# Antibody mutations against a helix-turn-helix protein

The target was a helix-turn-helix domain-containing protein from Gammaproteobacteria.

Target sequence: MIQYIKLNNTNQIQINDSGKGVYYALIWFWKGRKTKISYGELSDKSGVSDHGIRFWLRALRNIGVIDIDDESHYLSFTLKHIERDNVEFIYSNF

Starting antibody Fv, numbered sequentially along each chain (H: heavy, L: light): VH: EVQLVQSGAEVKKPGESLKISCKGSGYTFTNYLIGWVRQMPGKGLEWMGMINPSNSETQYSPSFQGQVTISADKSITTAYLQWSSLKASDTAMYYCARVLNVVGTRHFDPWGQGTLVTVSS VL: DIVMTQTPLSSPVTLGQPASISCRSSQSPKSWWAPLFYSWLQQRPGQPPRLLIYKGSDRASGVPDRFSGSGAGTDFTLKISRVEAEDVGVYYCMQTYQFPYTFGGGTKVEIK

Folding the sequences together gives this model.
């Protein structure tokens, strides 16, 4: 089954279990008040390779789910949607 | 207080049509989906489908696709479940529920009080 | 379709004693976040279902802390630490990971 992650706009991307892993790992760190993390920490928590991490971070940034500031081995991020809870996982027909 | 109030019990004969309602109050109706769930006498729960009231888009369980129609009228904050030709096997309790989205996960809260539909010859 | 299998079918429990209800999904991602798509409902006799637990372990508003949910992989558990008279009813697990959304077959909790 194919799902999409969508904000309350027209932007959406196809998301699979790897993308969900990255998304929920970011939420985990955010709720733990840790918004500057290494790529290794994100890879460990998400279960996604470094290549997959960079792909999903770009994809989530492009649709407006996160802002990132990338600095050497670390990233600083802000979840743009969490306080409004506007993220939906959409099946292809809905 | 968030509430879903359903229309009253129905006694029908096979072949008759029926449209039951679920009226939401205490929240912005178009911000949430409405789901429909069947419970046959003495049995468990079955998800029938759901509707997005803001655009009338629907999703049906394959078991109910083509068997019922789910609709909504957002101007009166009401969702509907309807049959064009009832069967005795449609005898059941029917619930509506508001579908919430929390960080991309969905759950059903609150539930309506239920509408008992009895179909007998 | 994801099949949700609940055990036991019936759980007679002495008042004040714990109860434990298991639910197994026929498929689920093997990820720590998979339980977020599972919930537990309570249906007291003659009443509509009521949300107890969502996101695997979060209690819904007004649900006492004697109810707890946990899970990993395909195995999910609802526990009632001390069963009270008002806890009599049928309990259902539910998945919203993929369409069609499905429920477990239910577990009847009774006082005996």
């Amino acid at each position: 089954m194919i799902q999409y992650i969508k904000l309350n706009n027209t932007n959406q991307i196809q998301i699979n279990d790897s993308g969900k892993g990255v998304y929920y790992a970011l939420i985990w760190f955010w709720k733990g008040r840790k918004t500057k993390i290494s790529y290794g920490e994100l890879s460990d928590k998400s279960g996604v390779s470094d290549h997959g991490i960079r792909f999903w971070l770009r994809a989530l940034r492009n649709i407006g789910v996160i802002d990132i500031d990338d600095e050497s081995h670390y990233l600083s991020f802000t979840l743009k949607h969490i306080e409004r809870d506007n993220v939906e996982f959409i099946y292809s027909n809905f | 207080e968030v509430q879903l109030v359903q229309s009253g019990a129905e006694v029908k004969k096979p072949g008759e049509s029926l449209k039951i309602s679920c009226k939401g109050s205490g929240y912005t109706f178009t911000n949430y989906l409405i789901g429909w769930v069947r419970q046959m006498p003495g049995k468990g729960l079955e998800w029938m489908g759901m509707i997005n009231p803001s655009n009338s888009e629907t999703q049906y369980s394959p078991s109910f696709q083509g068997q019922v129609t789910i609709s909504a009228d957002k101007s009166i904050t009401t969702a509907y479940l309807q049959w064009s030709s009832l069967k005795a096997s449609d005898t059941a309790m029917y619930y509506c529920a508001r579908v919430l989205n929390v960080v991309g996960t969905r759950h059903f809260d609150p539930w309506g009080q239920g509408t008992l539909v009895t179909v007998s010859s | 379709d994801i099949v949700m299998t609940q055990t036991p079918l019936s759980s007679p429990v002495t008042l004040g004693q714990p109860a434990s209800i298991s639910c197994r999904s026929s498929q689920s991602p093997k990820s720590w976040w998979a339980p977020l798509f599972y919930s537990w409902l309570q249906q007291r006799p003659g009443q509509p279902p009521r949300l107890l637990i969502y996101k695997g372990s979060d209690r819904a508003s007004g649900v006492p802390d004697r109810f707890s949910g946990s899970g990993a992989g395909t195995d999910f558990t609802l526990k009632i630490s001390r069963v009270e008279a008002e806890d009599v009813g049928v309990y259902y697990c539910m998945q919203t990971y993929q369409f069609p959304y499905t429920f477990g077959g239910g577990t009847k909790v009774e006082i005996k």

Every structure and binding effect described here was predicted by computation, not measured.

## Trial 1: H:Glu57

Mutating H:glutamate 57 to glutamine, in CDR-H2, raised predicted affinity, and the mutation was kept. Glutamate had only grazed target Phe94, while the neutral glutamine brushed both Asn93 and Phe94. Elsewhere, L:Tyr97 lost a backbone hydrogen bond to target Gln3, and L:Gln98 lost its packing and backbone hydrogen bond with target Tyr91. These contacts did not explain the gain.

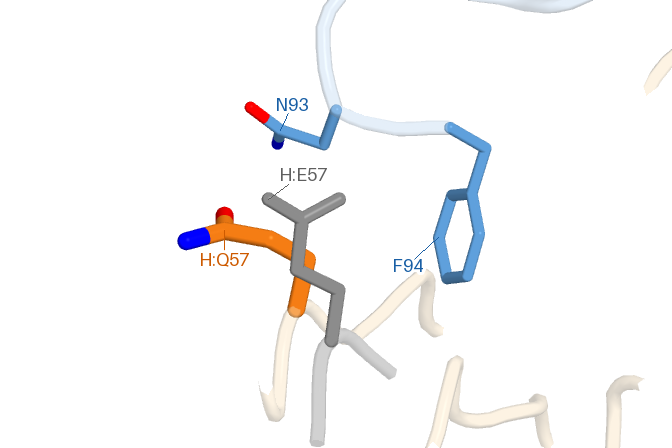
H:glutamate 57 to glutamine, with the old side chain gray, the new one orange, and target Asn93 and Phe94 blue. The close-ups each come from a single predicted structure, whose polar contacts are dashed; the discussion ignores those that don't recur across predictions.

## Trial 2: H:Gly104

Changing H:glycine 104 to methionine, in CDR-H3, was predicted to be very harmful, so glycine stayed. Its backbone had formed a hydrogen bond with that of Val87, in a target strand. The variant could not be placed reliably on the target. Such a close approach between backbones probably left little room for a side chain.

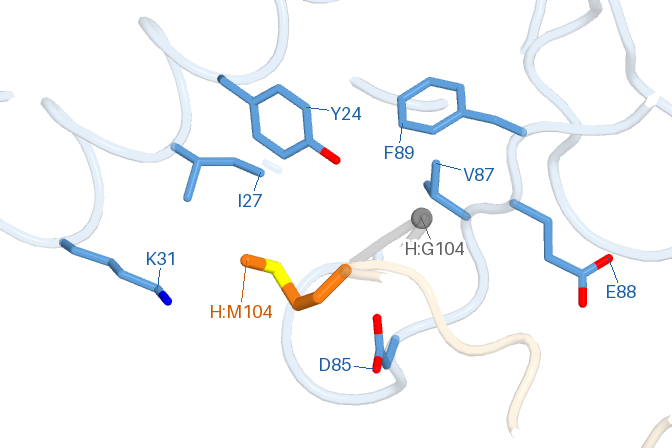
H:glycine 104 to methionine, overlaid on the earlier pose near target Tyr24, Val87 and Phe89.

## Trial 3: L:Trp33

With L:tryptophan 33 to threonine, in CDR-L1, predicted affinity fell sharply, and the mutation was dropped. Tryptophan had lain across Asp17, Lys20, Gly21 and Tyr24 on a target helix. Threonine gave no dependable model of the complex. A helix glycine leaves a hollow that a broad ring can cover, and threonine was probably too small for it.

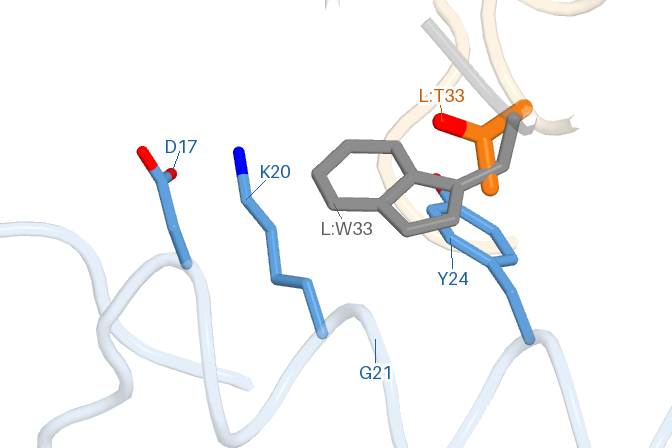
L:tryptophan 33 to threonine, beside target Asp17, Lys20, Gly21 and Tyr24.

## Trial 4: H:Leu33

The CDR-H1 mutation H:leucine 33 to glycine was predicted to be helpful and gave the best design so far. Leucine had rested against target Phe94, whereas glycine made no consistent contact with the target. Glycine may have let the loop settle differently, but the lost contact offered no explanation.

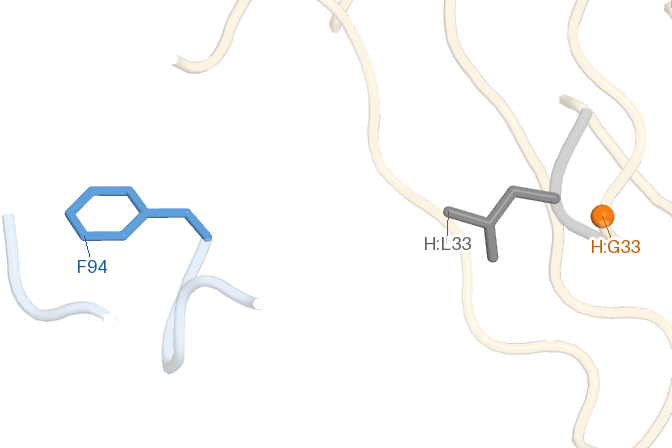
H:leucine 33 to glycine, near target Phe94.

## Trial 5: H:Arg106 and L:Trp32

This trial combined H:arginine 106 to isoleucine, in CDR-H3, with L:tryptophan 32 to methionine, in CDR-L1. Predicted affinity fell steeply, and neither was kept.

Arginine had formed a salt bridge with target Glu88. Tryptophan had packed against target Tyr24, Trp28 and Lys45 and hydrogen-bonded to the Lys45 backbone. The variant's binding position was uncertain. Neither new side chain could supply the old polar interaction, but the trial could not show which loss mattered more.

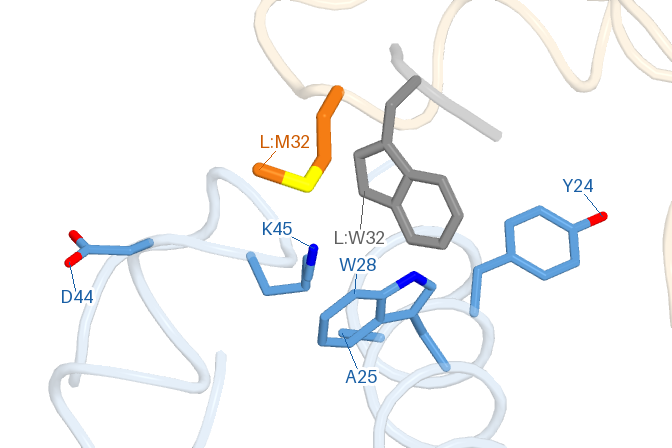
L:tryptophan 32 to methionine, with target Tyr24, Trp28 and Lys45.

## Trial 6: L:Tyr97

Mutating L:tyrosine 97 to phenylalanine, in CDR-L3, was predicted to be harmful, and tyrosine was retained. Removing the hydroxyl cost the hydrogen bond to target Asp17. The new residue made backbone hydrogen bonds to target Gln3 and Tyr91, but these apparently did not compensate.

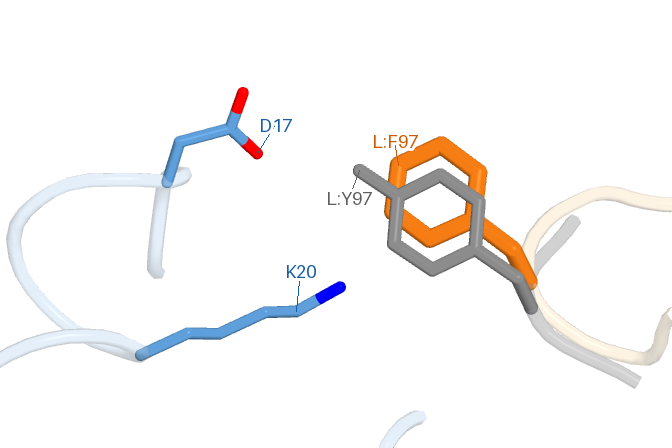
L:tyrosine 97 to phenylalanine, near target Asp17 and Lys20.

## Trial 7: L:Leu36

The change of L:leucine 36 to glutamate, in CDR-L1, lowered predicted affinity greatly and was discarded. Leucine had been one of several hydrophobic side chains gathered around target Tyr24. No convincing pose emerged with glutamate. A likely reason was the cost of taking a charged group out of water and setting it in a nonpolar cluster.

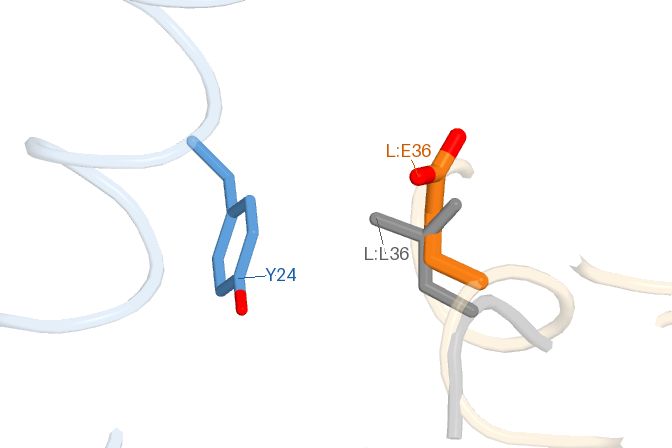
L:leucine 36 to glutamate, next to target Tyr24.

## Trial 8: L:Tyr97

With L:tyrosine 97 to arginine, predicted affinity fell, so tyrosine again stayed. Arginine replaced the hydrogen bond to target Asp17 with a salt bridge and made backbone hydrogen bonds to target Gln3 and Tyr91. L:Phe99 also gained packing against target Met1.

These favorable-looking contacts did not account for the decline. Taken with the phenylalanine result, it suggested that the position needed both a ring and a polar tip, of which each substitute offered only one.

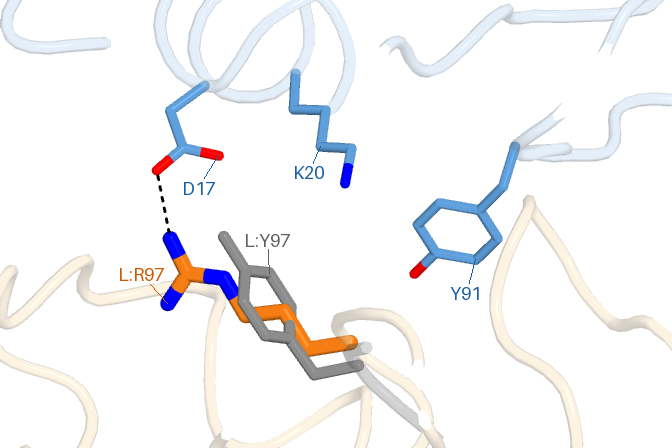
L:tyrosine 97 to arginine, with target Asp17, Lys20 and Tyr91.

## Trial 9: L:Trp33

Changing L:tryptophan 33 to valine was predicted to be very harmful, and the variant was set aside. Where tryptophan had spanned the target helix from Asp17 to Tyr24, valine yielded no trustworthy pose. Valine resembles threonine in shape but is nonpolar, so threonine's hydroxyl was unlikely to have been the main problem.

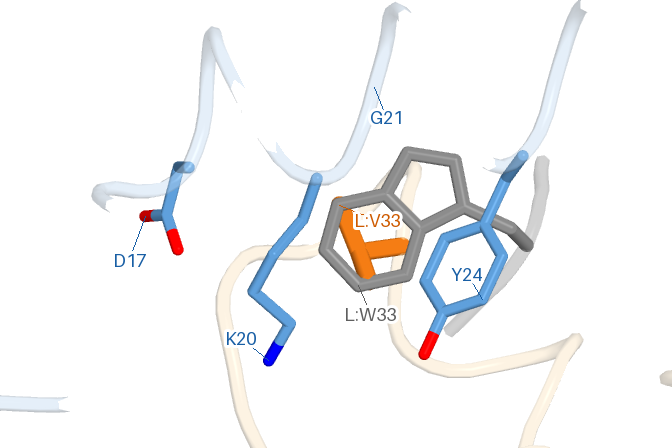
L:tryptophan 33 to valine, facing target Asp17, Lys20, Gly21 and Tyr24.

## Trial 10: L:Gln98

The CDR-L3 mutation L:glutamine 98 to leucine was predicted to be harmless, but it brought no clear gain and was not carried forward. Both side chains only skimmed target Tyr91. With so little contact, the choice between polar and nonpolar seemed to matter little.

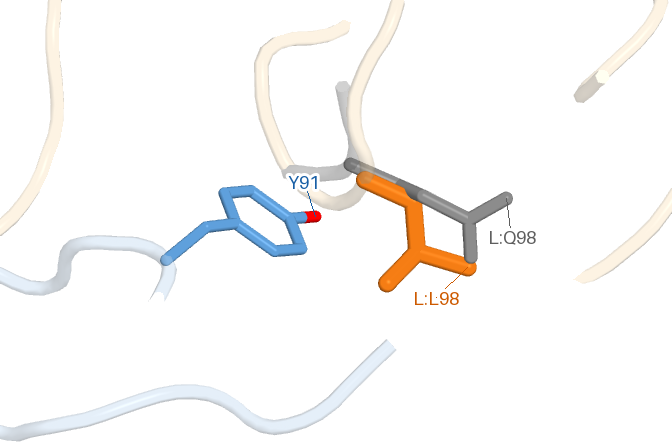
L:glutamine 98 to leucine, beside target Tyr91.

## Trial 11: H:Arg106

Mutating H:arginine 106 to leucine made predicted affinity fall far below that of the best design so far, which remained in place. Leucine could not form arginine's salt bridge with target Glu88, and the complex was not modelled with confidence. This suggested that losing arginine could have sufficed for the fall in trial 5, leaving the effect of the methionine there unknown.

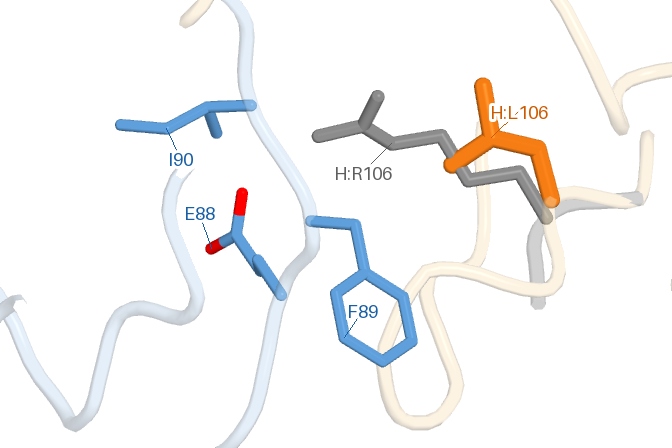
H:arginine 106 to leucine, superimposed on the earlier pose with target Glu88, Phe89 and Ile90.

## Trial 12: H:Asn101

In CDR-H3, H:asparagine 101 to leucine was predicted to be strongly harmful and was rejected. Asparagine had hydrogen-bonded to the backbone of target Val87, while the variant had no well-defined pose. Leucine is similar in size but lacks the amide, so the loss of a polar partner for the target strand was a plausible cause.

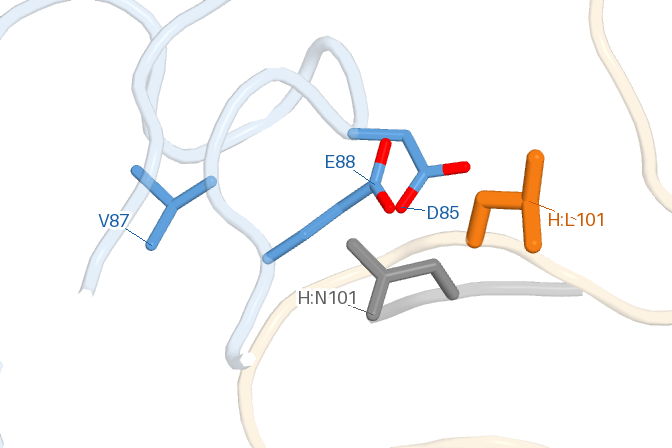
H:asparagine 101 to leucine, placed on the earlier pose near target Asp85, Val87 and Glu88.

## Trial 13: L:Trp33

After the mutation of L:tryptophan 33 to methionine, predicted affinity fell heavily, and tryptophan remained. No reliable arrangement replaced its packing on the target helix. Methionine is longer and more flexible than threonine or valine, yet all three fared badly, which pointed to a need for the wide, flat indole ring.

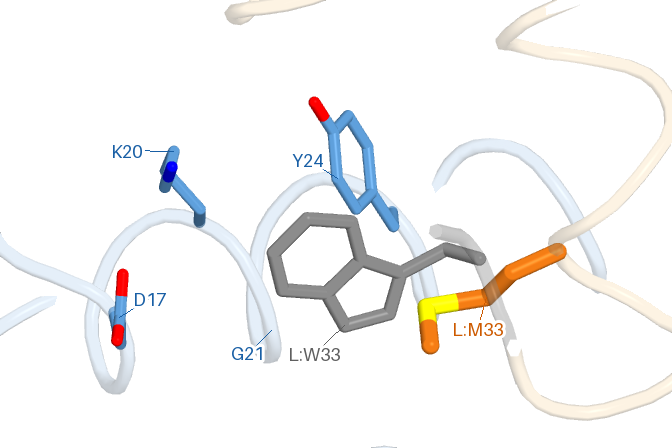
L:tryptophan 33 to methionine, alongside target Asp17, Lys20, Gly21 and Tyr24.

## Trial 14: H:Gly104 and L:Phe37

Here H:glycine 104 to isoleucine was paired with L:phenylalanine 37 to leucine, in CDR-L1. The pair was predicted to be very harmful, and both were dropped.

Glycine had bonded backbone to backbone with target Val87, and phenylalanine had packed against target Tyr24 and Phe89. The variant's contacts could not be established. Crowding at H:104 would fit trial 2, but losing the aromatic ring may also have contributed.

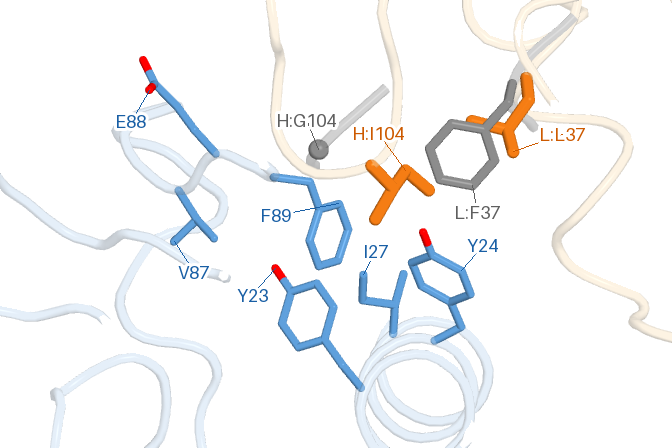
H:glycine 104 to isoleucine and L:phenylalanine 37 to leucine, with target Tyr24, Val87 and Phe89.

## Trial 15: H:Val103

With H:valine 103 to glutamate, in CDR-H3, predicted affinity rose, and the variant became the best design so far. Glutamate preserved valine's backbone hydrogen bond to target Tyr24 and its packing against Ile27. It gave up contact with target Ile82 but added a salt bridge to target Lys31.

That charge pairing probably explained the gain. The same lysine lay near L:Lys55, so the acid may also have eased repulsion between the two positive charges.

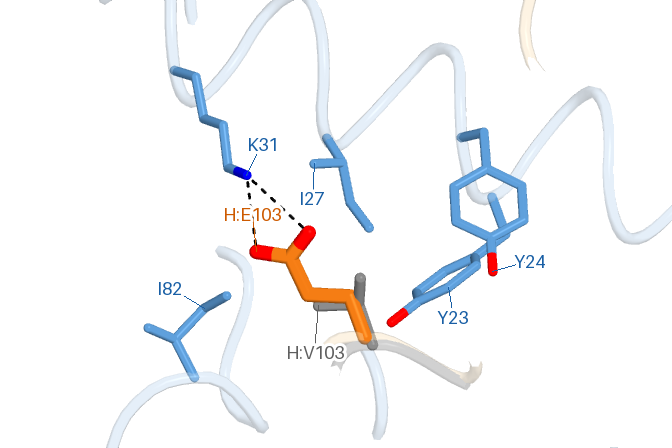
H:valine 103 to glutamate, among target Tyr24, Ile27, Lys31 and Ile82.

## Trial 16: H:Gly33 and H:Gln59

This trial joined H:glycine 33 to leucine, reversing trial 4, with H:glutamine 59 to arginine, in CDR-H2. Together they were predicted to be helpful, and both were kept.

Leucine regained the contact with target Phe94 that glycine had lacked. Arginine packed against Phe94 as glutamine had, and added a hydrogen bond to the backbone of target Tyr91. Elsewhere, L:Pro29 gained contact with target Asp17, H:Arg106 lost a hydrogen bond to the backbone of target Phe89, and L:Phe99 lost its backbone hydrogen bond to target Tyr91. Arginine's longer reach may have helped, but neither mutation was tested alone in this design.

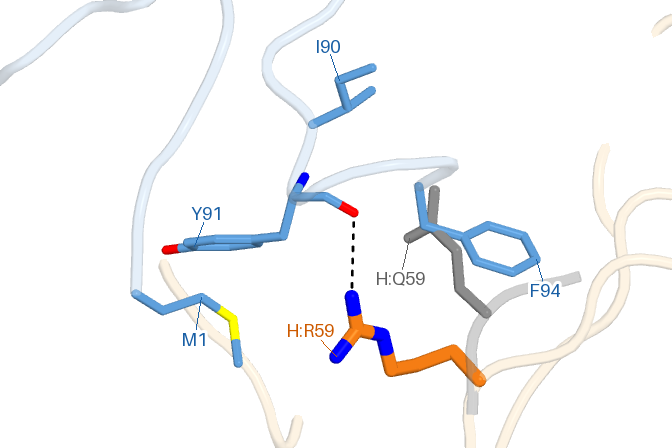
H:glutamine 59 to arginine, with target Met1, Ile90, Tyr91 and Phe94.

## The final design

The design from trial 16 was the best overall, with predicted affinity far above that of the start. It carried three net mutations: H:glutamate 57 to glutamine, H:glutamine 59 to arginine and H:valine 103 to glutamate.

Final sequence: VH: EVQLVQSGAEVKKPGESLKISCKGSGYTFTNYLIGWVRQMPGKGLEWMGMINPSNSQTRYSPSFQGQVTISADKSITTAYLQWSSLKASDTAMYYCARVLNVEGTRHFDPWGQGTLVTVSS VL: DIVMTQTPLSSPVTLGQPASISCRSSQSPKSWWAPLFYSWLQQRPGQPPRLLIYKGSDRASGVPDRFSGSGAGTDFTLKISRVEAEDVGVYYCMQTYQFPYTFGGGTKVEIK

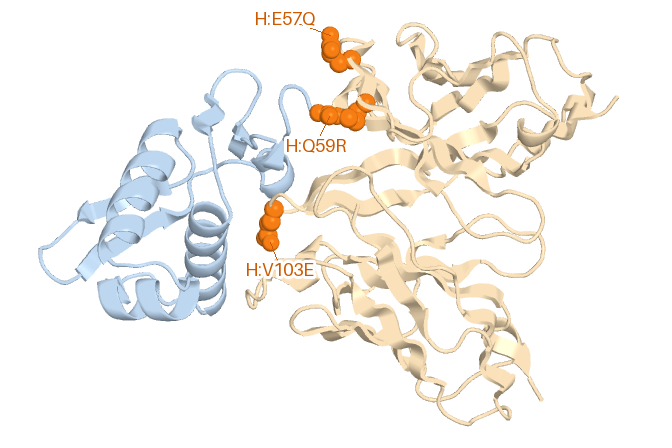
The whole final complex, with the target pale blue, the binder pale orange, and side chains that differ from the start as orange spheres.

## What the predictions favored

Along the target's helical face, the predictions favored large hydrophobic side chains from CDR-L1. L:Trp33 covered target Gly21, and with L:Trp32, L:Leu36 and L:Phe37 it surrounded target Tyr24. The evidence was strongest for L:Trp33, while L:Trp32 and L:Phe37 were changed only in double mutants. Nearby charges were best met by L:Tyr97 at target Asp17 and H:Glu103 at target Lys31.

At the target strand, they favored an amide at H:101 and glycine at H:104, both hydrogen-bonded to the Val87 backbone. Arginine was preferred at H:106, although its modelled partner shifted from target Glu88 to the Phe94 backbone in the final design.

Around the target's C-terminal loop, the favored design combined packing on Phe94 with hydrogen bonds from H:Gln57 and H:Arg59. H:33 and L:98 tolerated change. The predictions argued against shrinking L:Trp33, putting an acid at L:36, adding bulk at H:104, making H:101 or H:106 nonpolar, and giving up either the ring or the hydroxyl of L:Tyr97.